# Fitting a nanobody to the chloroplast ATP synthase epsilon chain

Toward the C-terminus of the chloroplast ATP synthase epsilon chain, two helical stretches and their adjoining loops form a surface of mixed polar and hydrophobic side chains. This was the patch that a 119-residue nanobody came to cover. All structures and binding effects here came from computation, not measurement.

Target sequence: MTFNLCVLTPNRIVWDSEVKEIILSTNSGQIGVLQNHAPIATALDIGILRIRLKDRWLTMALMGGFARIGNNEITILVTDAESASDINPQEAQQTLQIAEANLNKAEGKRETIEANLSLRRAKTRVEAIVETIKRIS

Starting nanobody: EVQLVESGGGVVQPGGSLRLSCAASGSISNIAIMAWYRQAPGKQRELVALIMPGEPIYSADSVKGRFTISRVNAKDTVYLQMNSLRPEDTALYYCYMLRSVGGDKAEYWGQGTLVTVSS

A model of the two together, with the target as the first chain:
């Protein structure tokens, strides 16, 4: 049994089709969603979305936003989303190294907050690649 | 089309060391993720270690501190240095390459090299 998942950014529809299950990272932890899940509206932290299809899992990096679950549908609105398959591994690793250096050099509250946010985004992109590789068996 | 050829497997006593090599028939620089997987008898294949174009980024908890993945891009070769070997490390070890160019992905597997750790 499946439900409809829609993942949106301001610029595009990233995903719009039926899925069997998702695992969603929220501000209060991970939740698993199957068909007929009770209604919920929740903020999303920067993190991994895992999507189960008939015979495989897909992984997306989400850069924070909001999810609405109900009526056998899930709508996810995020500031940015990348399928792990679309992430360039060299660019992701370089971005992580730059983000780490920038945090180390950050001065003052605002710069430190911005550097931490960039680091979390960069780590999540690398994590999405690793999670995808882990599931190859 | 890329071919991956593993070597360096063999029989070793517990506590011993081996170095596995994986030679690729094509360039591994800049765009390839390289990994080692292993499959023990009666078990599912598992990821052992992973290296992105720049640096190692993952190793399984069961091998942390004992196994080190490395790559020499000029030789199109990836290595797995295996130290302090244990009987539970006995498995067929596979080299894996994932090339991702512009959203197109190609996966390549080696034939495997057998590592046996027994006294």
């Amino acid at each position: 049994m499946t439900f409809n998942l829609c993942v949106l950014t301001p610029n595009r529809i990233v995903w719009d089709s039926e899925v069997k299950e998702i695992i969603l990272s929220t501000n209060s932890g991970q939740i698993g969603v199957l068909q007929n899940h009770a209604p919920i509206a929740t903020a999303l932290d920067i993190g991994i979305l895992r999507i189960r299809l008939k015979d495989r899992w897909l992984t997306m990096a989400l850069m924070g936003g909001f999810a609405r679950i109900g009526n056998n549908e899930i709508t996810i609105l995020v500031t940015d989303a990348e399928s792990a398959s679309d992430i360039n591994p060299q660019e992701a690793q370089q971005t992580l190294q730059i983000a780490e250096a920038n945090l180390n050099k950050a001065e003052g509250k605002r710069e430190t907050i911005e550097a931490n946010l960039s680091l979390r985004r960069a780590k999540t992109r690398v994590e999405a690649i690793v999670e995808t590789i882990k599931r190859i068996s | 089309e890329v071919q991956l050829v593993e070597s360096g497997g063999g029989v070793v006593q517990p506590g011993g060391s081996l170095r596995l090599s994986c030679a690729a028939s094509g360039s591994i620089s800049n765009i390839a993720i390289m990994a080692w997987y292993r499959q023990a008898p009666g078990k599912q294949r598992e990821l052992v270690a992973l290296i992105m174009p720049g640096e190692p980024i993952y190793s399984a908890d069961s091998v942390k501190g004992r196994f080190t993945i490395s790559r020499v891009n000029a030789k199109d070769t990836v290595y797995l240095q295996m130290n302090s070997l244990r009987p539970e490390d006995t498995a067929l070890y596979y080299c894996y390459m994932l090339r991702s160019v512009g959203g197109d992905k190609a996966e390549y597997w080696g034939q495997g090299t057998l590592v046996t750790v027994s006294s």

Numbering is sequential rather than by an antibody scheme, and residues belong to the binder unless marked as the target's. Each trial modified the template, the best design so far. The first template was the starting nanobody, which could not be placed reliably on the target.

## Trial 1: Leu50 to arginine, Tyr58 to phenylalanine

With arginine in place of Leu50 and phenylalanine in place of Tyr58, predicted affinity turned out lower. CDR2 gained a charge and lost a hydroxyl, but neither design had a dependable pose to explain the decline.

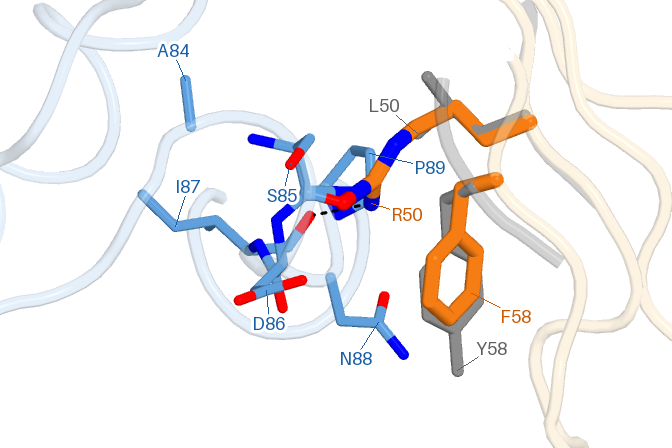
Arg50 and Phe58 (orange) with the overlaid old side chains (gray), beside target Ala84 through Pro89 (blue). Dashes in these pictures mark polar contacts in a single prediction; some don't hold up in repeat predictions, and the text doesn't count them.

## Trial 2: Gly54 to asparagine, Lys105 to phenylalanine

With asparagine in place of Gly54 and phenylalanine in place of Lys105, the modelled complex showed impaired binding. CDR2 lost a flexible glycine and CDR3 a charge, though their contacts remained uncertain.

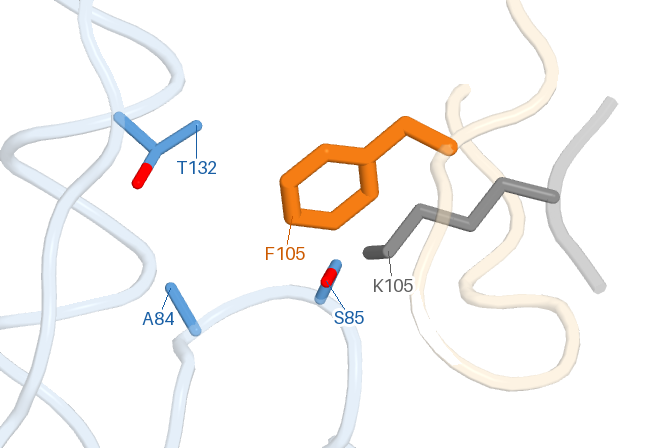
Phenylalanine in place of Lys105, with target Ala84, Ser85 and Thr132.

## Trial 3: Ile57 to leucine, Tyr96 to glutamate

This binder, with leucine in place of Ile57 in CDR2 and glutamate in place of Tyr96 in CDR3, was predicted to bind more weakly than the template. Trading a ring for an acid was the more drastic substitution, but no reliable pose identified the cause.

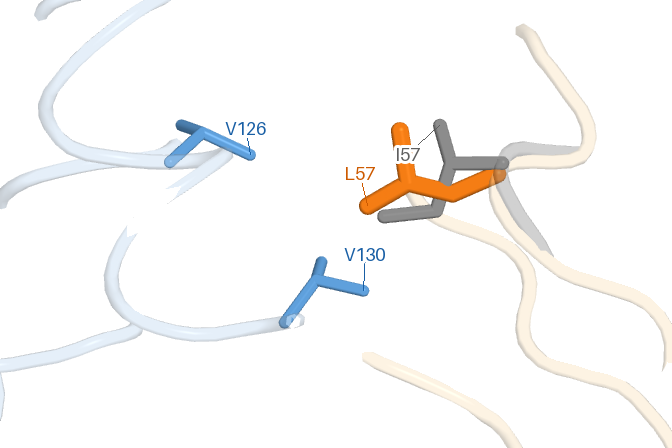
Leu57 with the old binder overlaid, beside target Val126 and Val130.

## Trial 4: Tyr58 to phenylalanine

Phenylalanine in place of Tyr58 left computed binding about flat, and the template stayed. The pose was still unresolved, but the result pointed to Arg50 as the liability in trial 1.

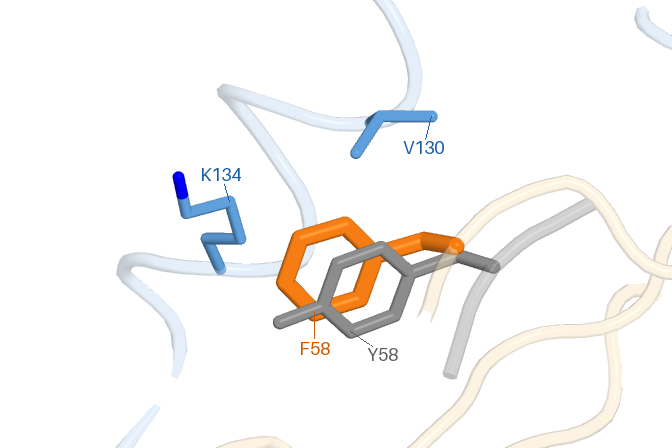
Phenylalanine in place of Tyr58, with target Val130 and Lys134.

## Trial 5: Pro53 to asparagine, Ile57 to phenylalanine

With asparagine in place of Pro53 and phenylalanine in place of Ile57, the binder's predicted hold tightened. This became the template, and a credible pose emerged.

Asn53 hydrogen-bonded to the backbone of target Pro89 and Gln90, using an amide that proline lacks. Phe57 lay against target Gln93, Leu96, Val126 and Val130. Either CDR2 substitution could have supplied the gain.

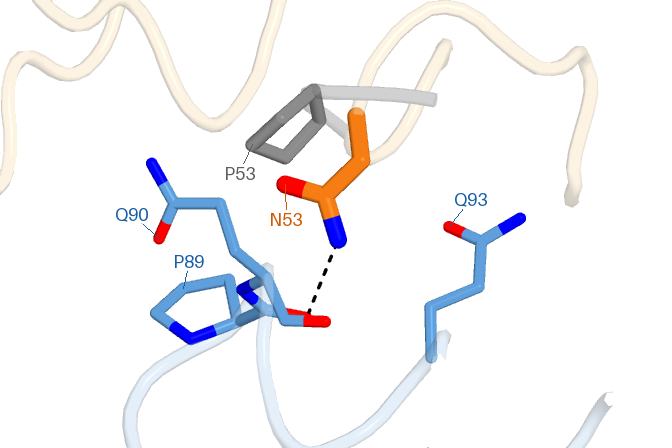
Asparagine in place of Pro53, with target Pro89, Gln90 and Gln93.

## Trial 6: Met52 to isoleucine, Ser100 to tyrosine

Predicted binding with isoleucine in place of Met52 and tyrosine in place of Ser100 improved, and both were carried forward.

In CDR2, Ile52 kept methionine's contacts with target Pro89 and Gln93 but gave up target Val126 and Ile129. In CDR3, where serine had only grazed the surface, Tyr100 rested on target Asn88 and Pro89. Leu50 also gained contact with target Ile133. Together, these changes apparently outweighed Asn53's lost bond to target Pro89.

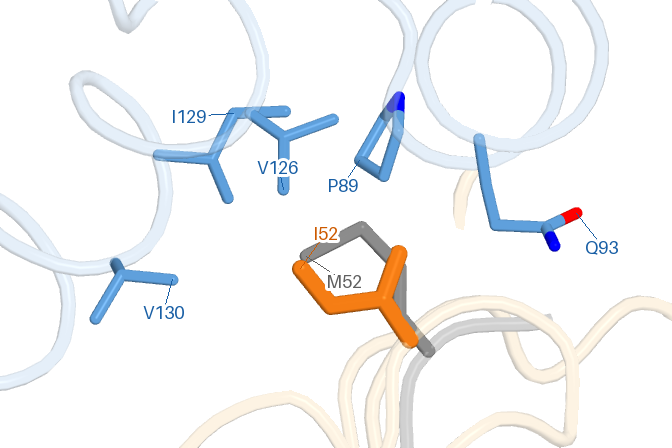
Isoleucine in place of Met52, with target Pro89, Gln93, Val126 and Ile129.

## Trial 7: Tyr96 to methionine, Tyr100 to tryptophan

With methionine in place of Tyr96 and tryptophan in place of Tyr100, computed affinity came out lower. Tyr96 had pressed against target Ile136, which methionine only brushed. Trp100 kept target Pro89 but exchanged target Asn88 for Ser85, and Asn53 lost its hydrogen bond to target Gln93. Either substitution may have unsettled the fit.

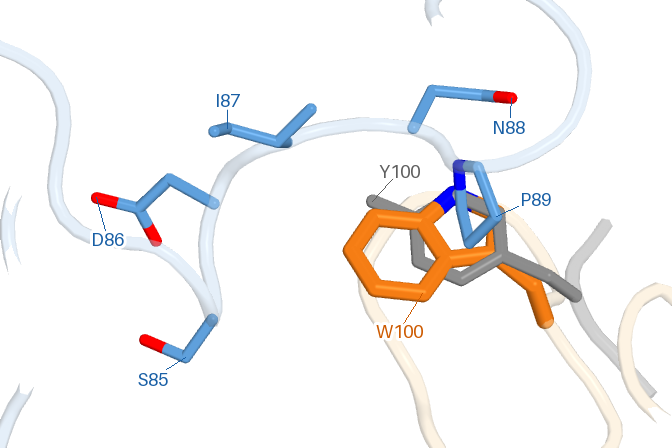
Tryptophan in place of Tyr100, with target Ser85 through Pro89.

## Trial 8: Tyr58 to phenylalanine

With phenylalanine in place of Tyr58 on the newer template, the modelled complex showed essentially unchanged binding. Both rings lay on target Val130 and Lys134, suggesting that the hydroxyl added little. Tyrosine stayed.

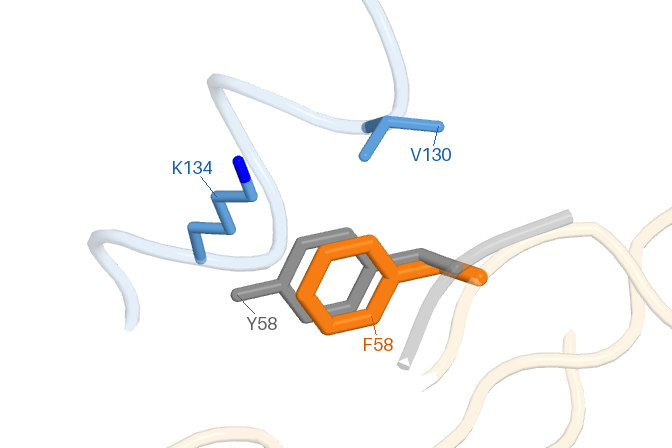
Phenylalanine in place of Tyr58, beside target Val130 and Lys134.

## Trial 9: Ile31 to glutamine

The binder with glutamine in place of Ile31 was predicted to bind far more weakly than the template, and its pose became uncertain. Ile31 had merely skimmed target Gln90, so contacts did not explain the drop. Its hydrophobic side chain may have supported the shape of CDR1.

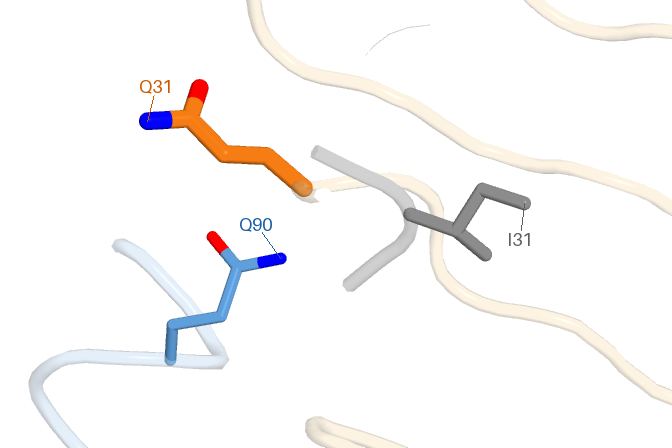
Glutamine in place of Ile31, with target Gln90.

## Trial 10: Ile52 to methionine, Asn53 to glycine

Methionine in place of Ile52 and glycine in place of Asn53 sent computed binding sharply down. Position 52 shifted from target Pro89 and Gln93 to target Val126 and Ile129. Glycine lost asparagine's packing and its hydrogen bond to target Gln93, plausibly removing an anchor.

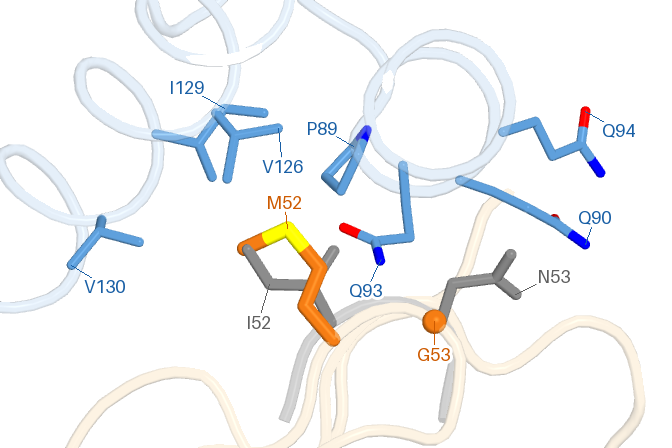
The Met52 and Gly53 substitutions, with target Pro89, Gln90, Gln93, Val126 and Ile129.

## Trial 11: Ile31 to valine, Leu50 to methionine

With valine in place of Ile31 and methionine in place of Leu50, the predicted hold loosened greatly. Position 31 still grazed target Gln90, and position 50 still met target Val130 and Ile133. Asn53 lost its bond to target Gln93, but the contacts otherwise offered little explanation.

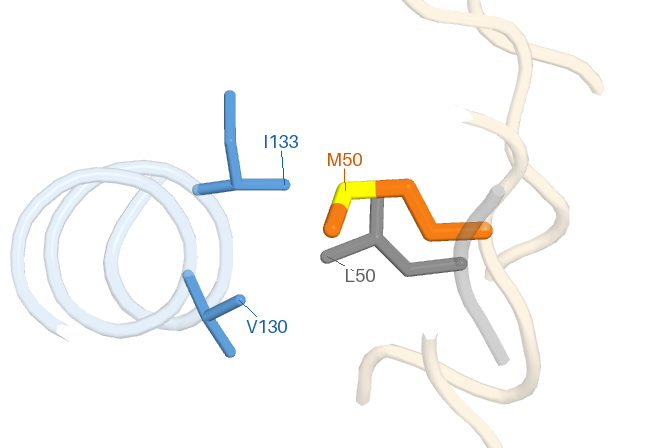
Methionine in place of Leu50, with target Val130 and Ile133.

## Trial 12: Ile33 to leucine, Tyr100 to isoleucine

Modelled binding with leucine in place of Ile33 and isoleucine in place of Tyr100 held roughly steady, and neither was kept. In CDR1, Leu33 preserved contact with target Pro89 and Ile133. Packing diminished at positions 32, 50 and 100, perhaps offset by a new hydrogen bond between Ile31's backbone and target Gln90.

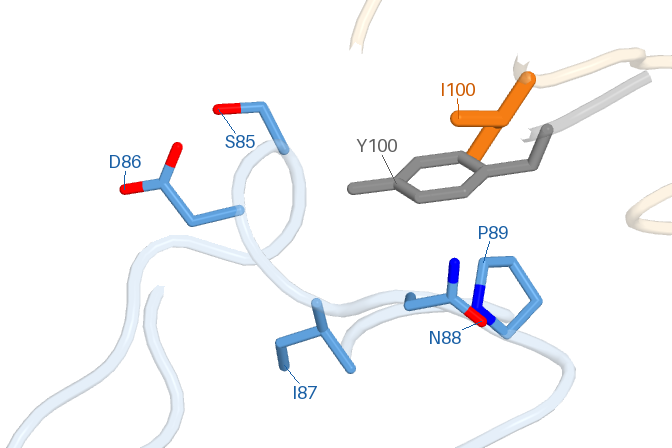
Isoleucine in place of Tyr100, with target Ser85 through Pro89.

## Trial 13: Phe57 to isoleucine

With isoleucine in place of Phe57, predicted affinity turned out higher, and this reversion entered the template. The ring had leaned on target Gln93, Leu96 and Val126, whereas isoleucine made only glancing contacts. Tyr100 meanwhile reached target Ile87, so less bulk may have let the binder settle better. This also suggested that Asn53 had driven the gain in trial 5.

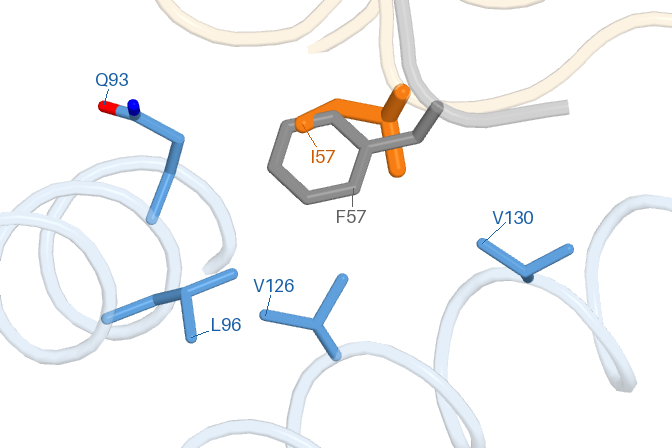
Isoleucine in place of Phe57, with target Gln93, Leu96, Val126 and Val130.

## Trial 14: Leu50 to serine, Tyr58 to leucine

With serine in place of Leu50 and leucine in place of Tyr58, the modelled complex showed severely impaired binding. The original pair had covered target Val130, Ile133 and Lys134. Small, polar Ser50 scarcely reached target Ile133, and Leu58 made no lasting contact, probably leaving hydrophobic surface uncovered.

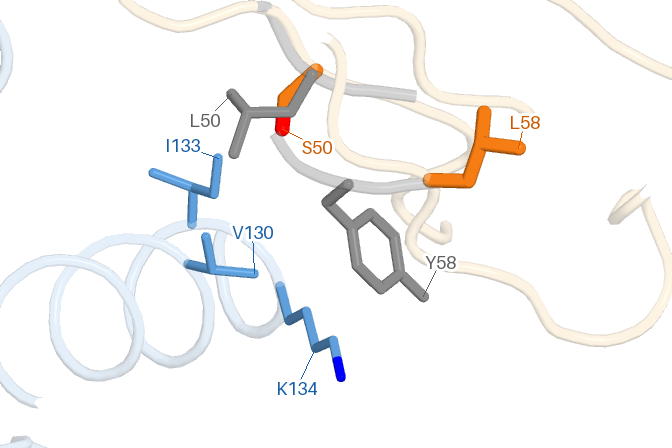
The Ser50 and Leu58 substitutions, with target Val130, Ile133 and Lys134.

## Trial 15: Tyr96 to arginine, Tyr100 to leucine

Carrying arginine in place of Tyr96 and leucine in place of Tyr100, this binder was expected to bind more weakly than the template. Arg96 traded packing against target Ile133 and Ile136 for a hydrogen bond to the former's backbone. Leu100 moved to target Ile133, abandoning tyrosine's contacts along target Asp86 through Pro89. The new contacts seemingly could not replace those of two rings.

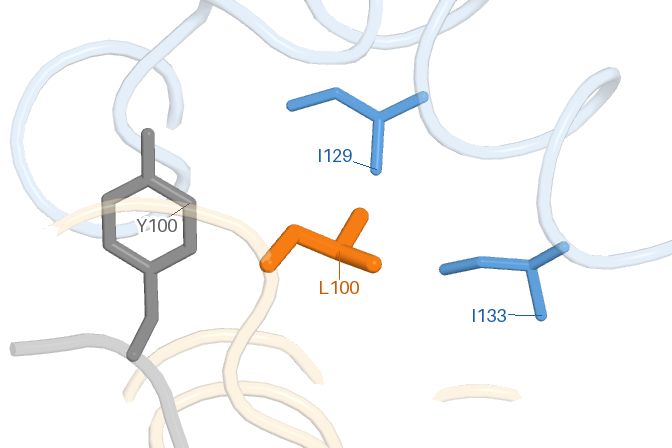
Leu100 with the old binder overlaid, beside target Ile129 and Ile133.

## Trial 16: Val101 to arginine

Arginine in place of Val101 left predicted binding about level, and valine stayed. Neither side chain consistently touched the target, which probably explains why this CDR3 position tolerated a charge.

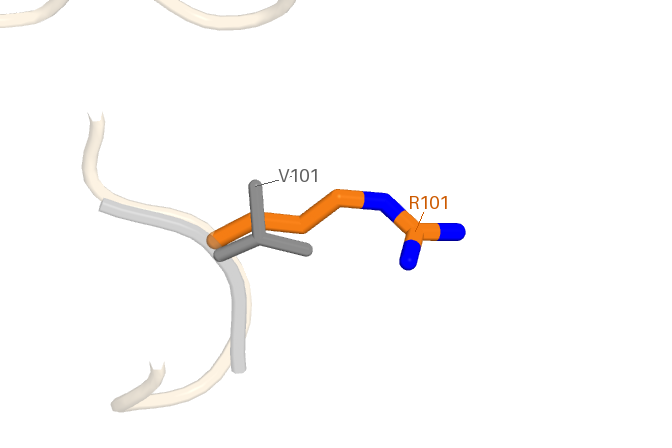
Arginine in place of Val101, with no target residue close enough to draw.

## Trial 17: Leu50 to phenylalanine, Tyr58 to lysine

Given phenylalanine in place of Leu50 and lysine in place of Tyr58, the computed hold loosened drastically, and no trustworthy pose remained. Both original residues had contacted target Val130, where extra bulk or a charge may have fitted poorly.

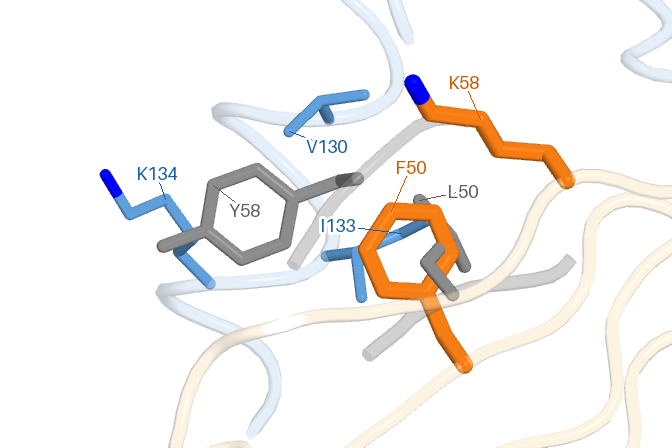
The Phe50 and Lys58 substitutions, with target Val130, Ile133 and Lys134.

## Trial 18: Ala32 to tyrosine, Tyr58 to methionine

Predicted binding with tyrosine in place of Ala32 and methionine in place of Tyr58 worsened greatly. In CDR1, Tyr32 added a hydrogen bond to target Gln90, but Asn53 lost its bond to that residue's backbone. Met58 kept target Val130 while losing target Lys134. Crowding at 32 or the missing ring at 58 could have been responsible.

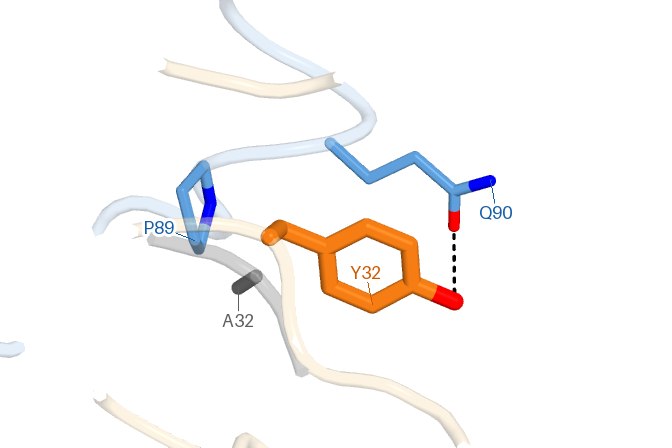
Tyrosine in place of Ala32, with target Pro89 and Gln90.

## The final design

The best design came from trial 13 and was predicted to bind far better than the start, with a confidently modelled interface. It carried isoleucine in place of Met52, asparagine in place of Pro53 and tyrosine in place of Ser100.

Final sequence: EVQLVESGGGVVQPGGSLRLSCAASGSISNIAIMAWYRQAPGKQRELVALIINGEPIYSADSVKGRFTISRVNAKDTVYLQMNSLRPEDTALYYCYMLRYVGGDKAEYWGQGTLVTVSS

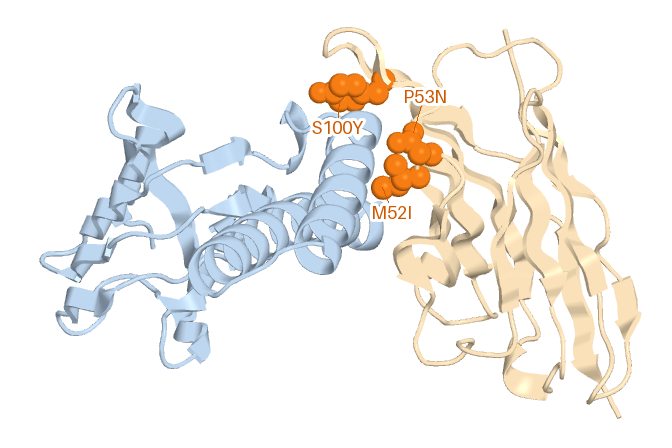
The final complex, with the target pale blue, the binder pale orange and the substituted side chains as orange spheres.

## What this target wants

Along target Ser85 through Gln93, the predictions favored hydrogen bonding combined with packing. Asn53's amide engaged target Gln90 and Gln93, while Tyr100 bonded to the backbone of target Asp86 and covered the next three residues. Small Ala32 and aliphatic Ile33 and Ile52 gathered around target Pro89, and Lys105 bonded to the backbone of target Ser85.

Along target Val130 through Ile136, they favored hydrophobic cover: leucine at 50, an aromatic ring at 58 and tyrosine at 96, supported by framework Tyr37, Leu47 and Trp109.

The predictions argued against glutamine at 31 and preferred isoleucine to phenylalanine at 57, despite its lighter contact. They also disfavored every variant that replaced Leu50, Asn53 or Tyr96 or removed the ring at 58, although those substitutions always came in pairs, leaving their individual costs uncertain.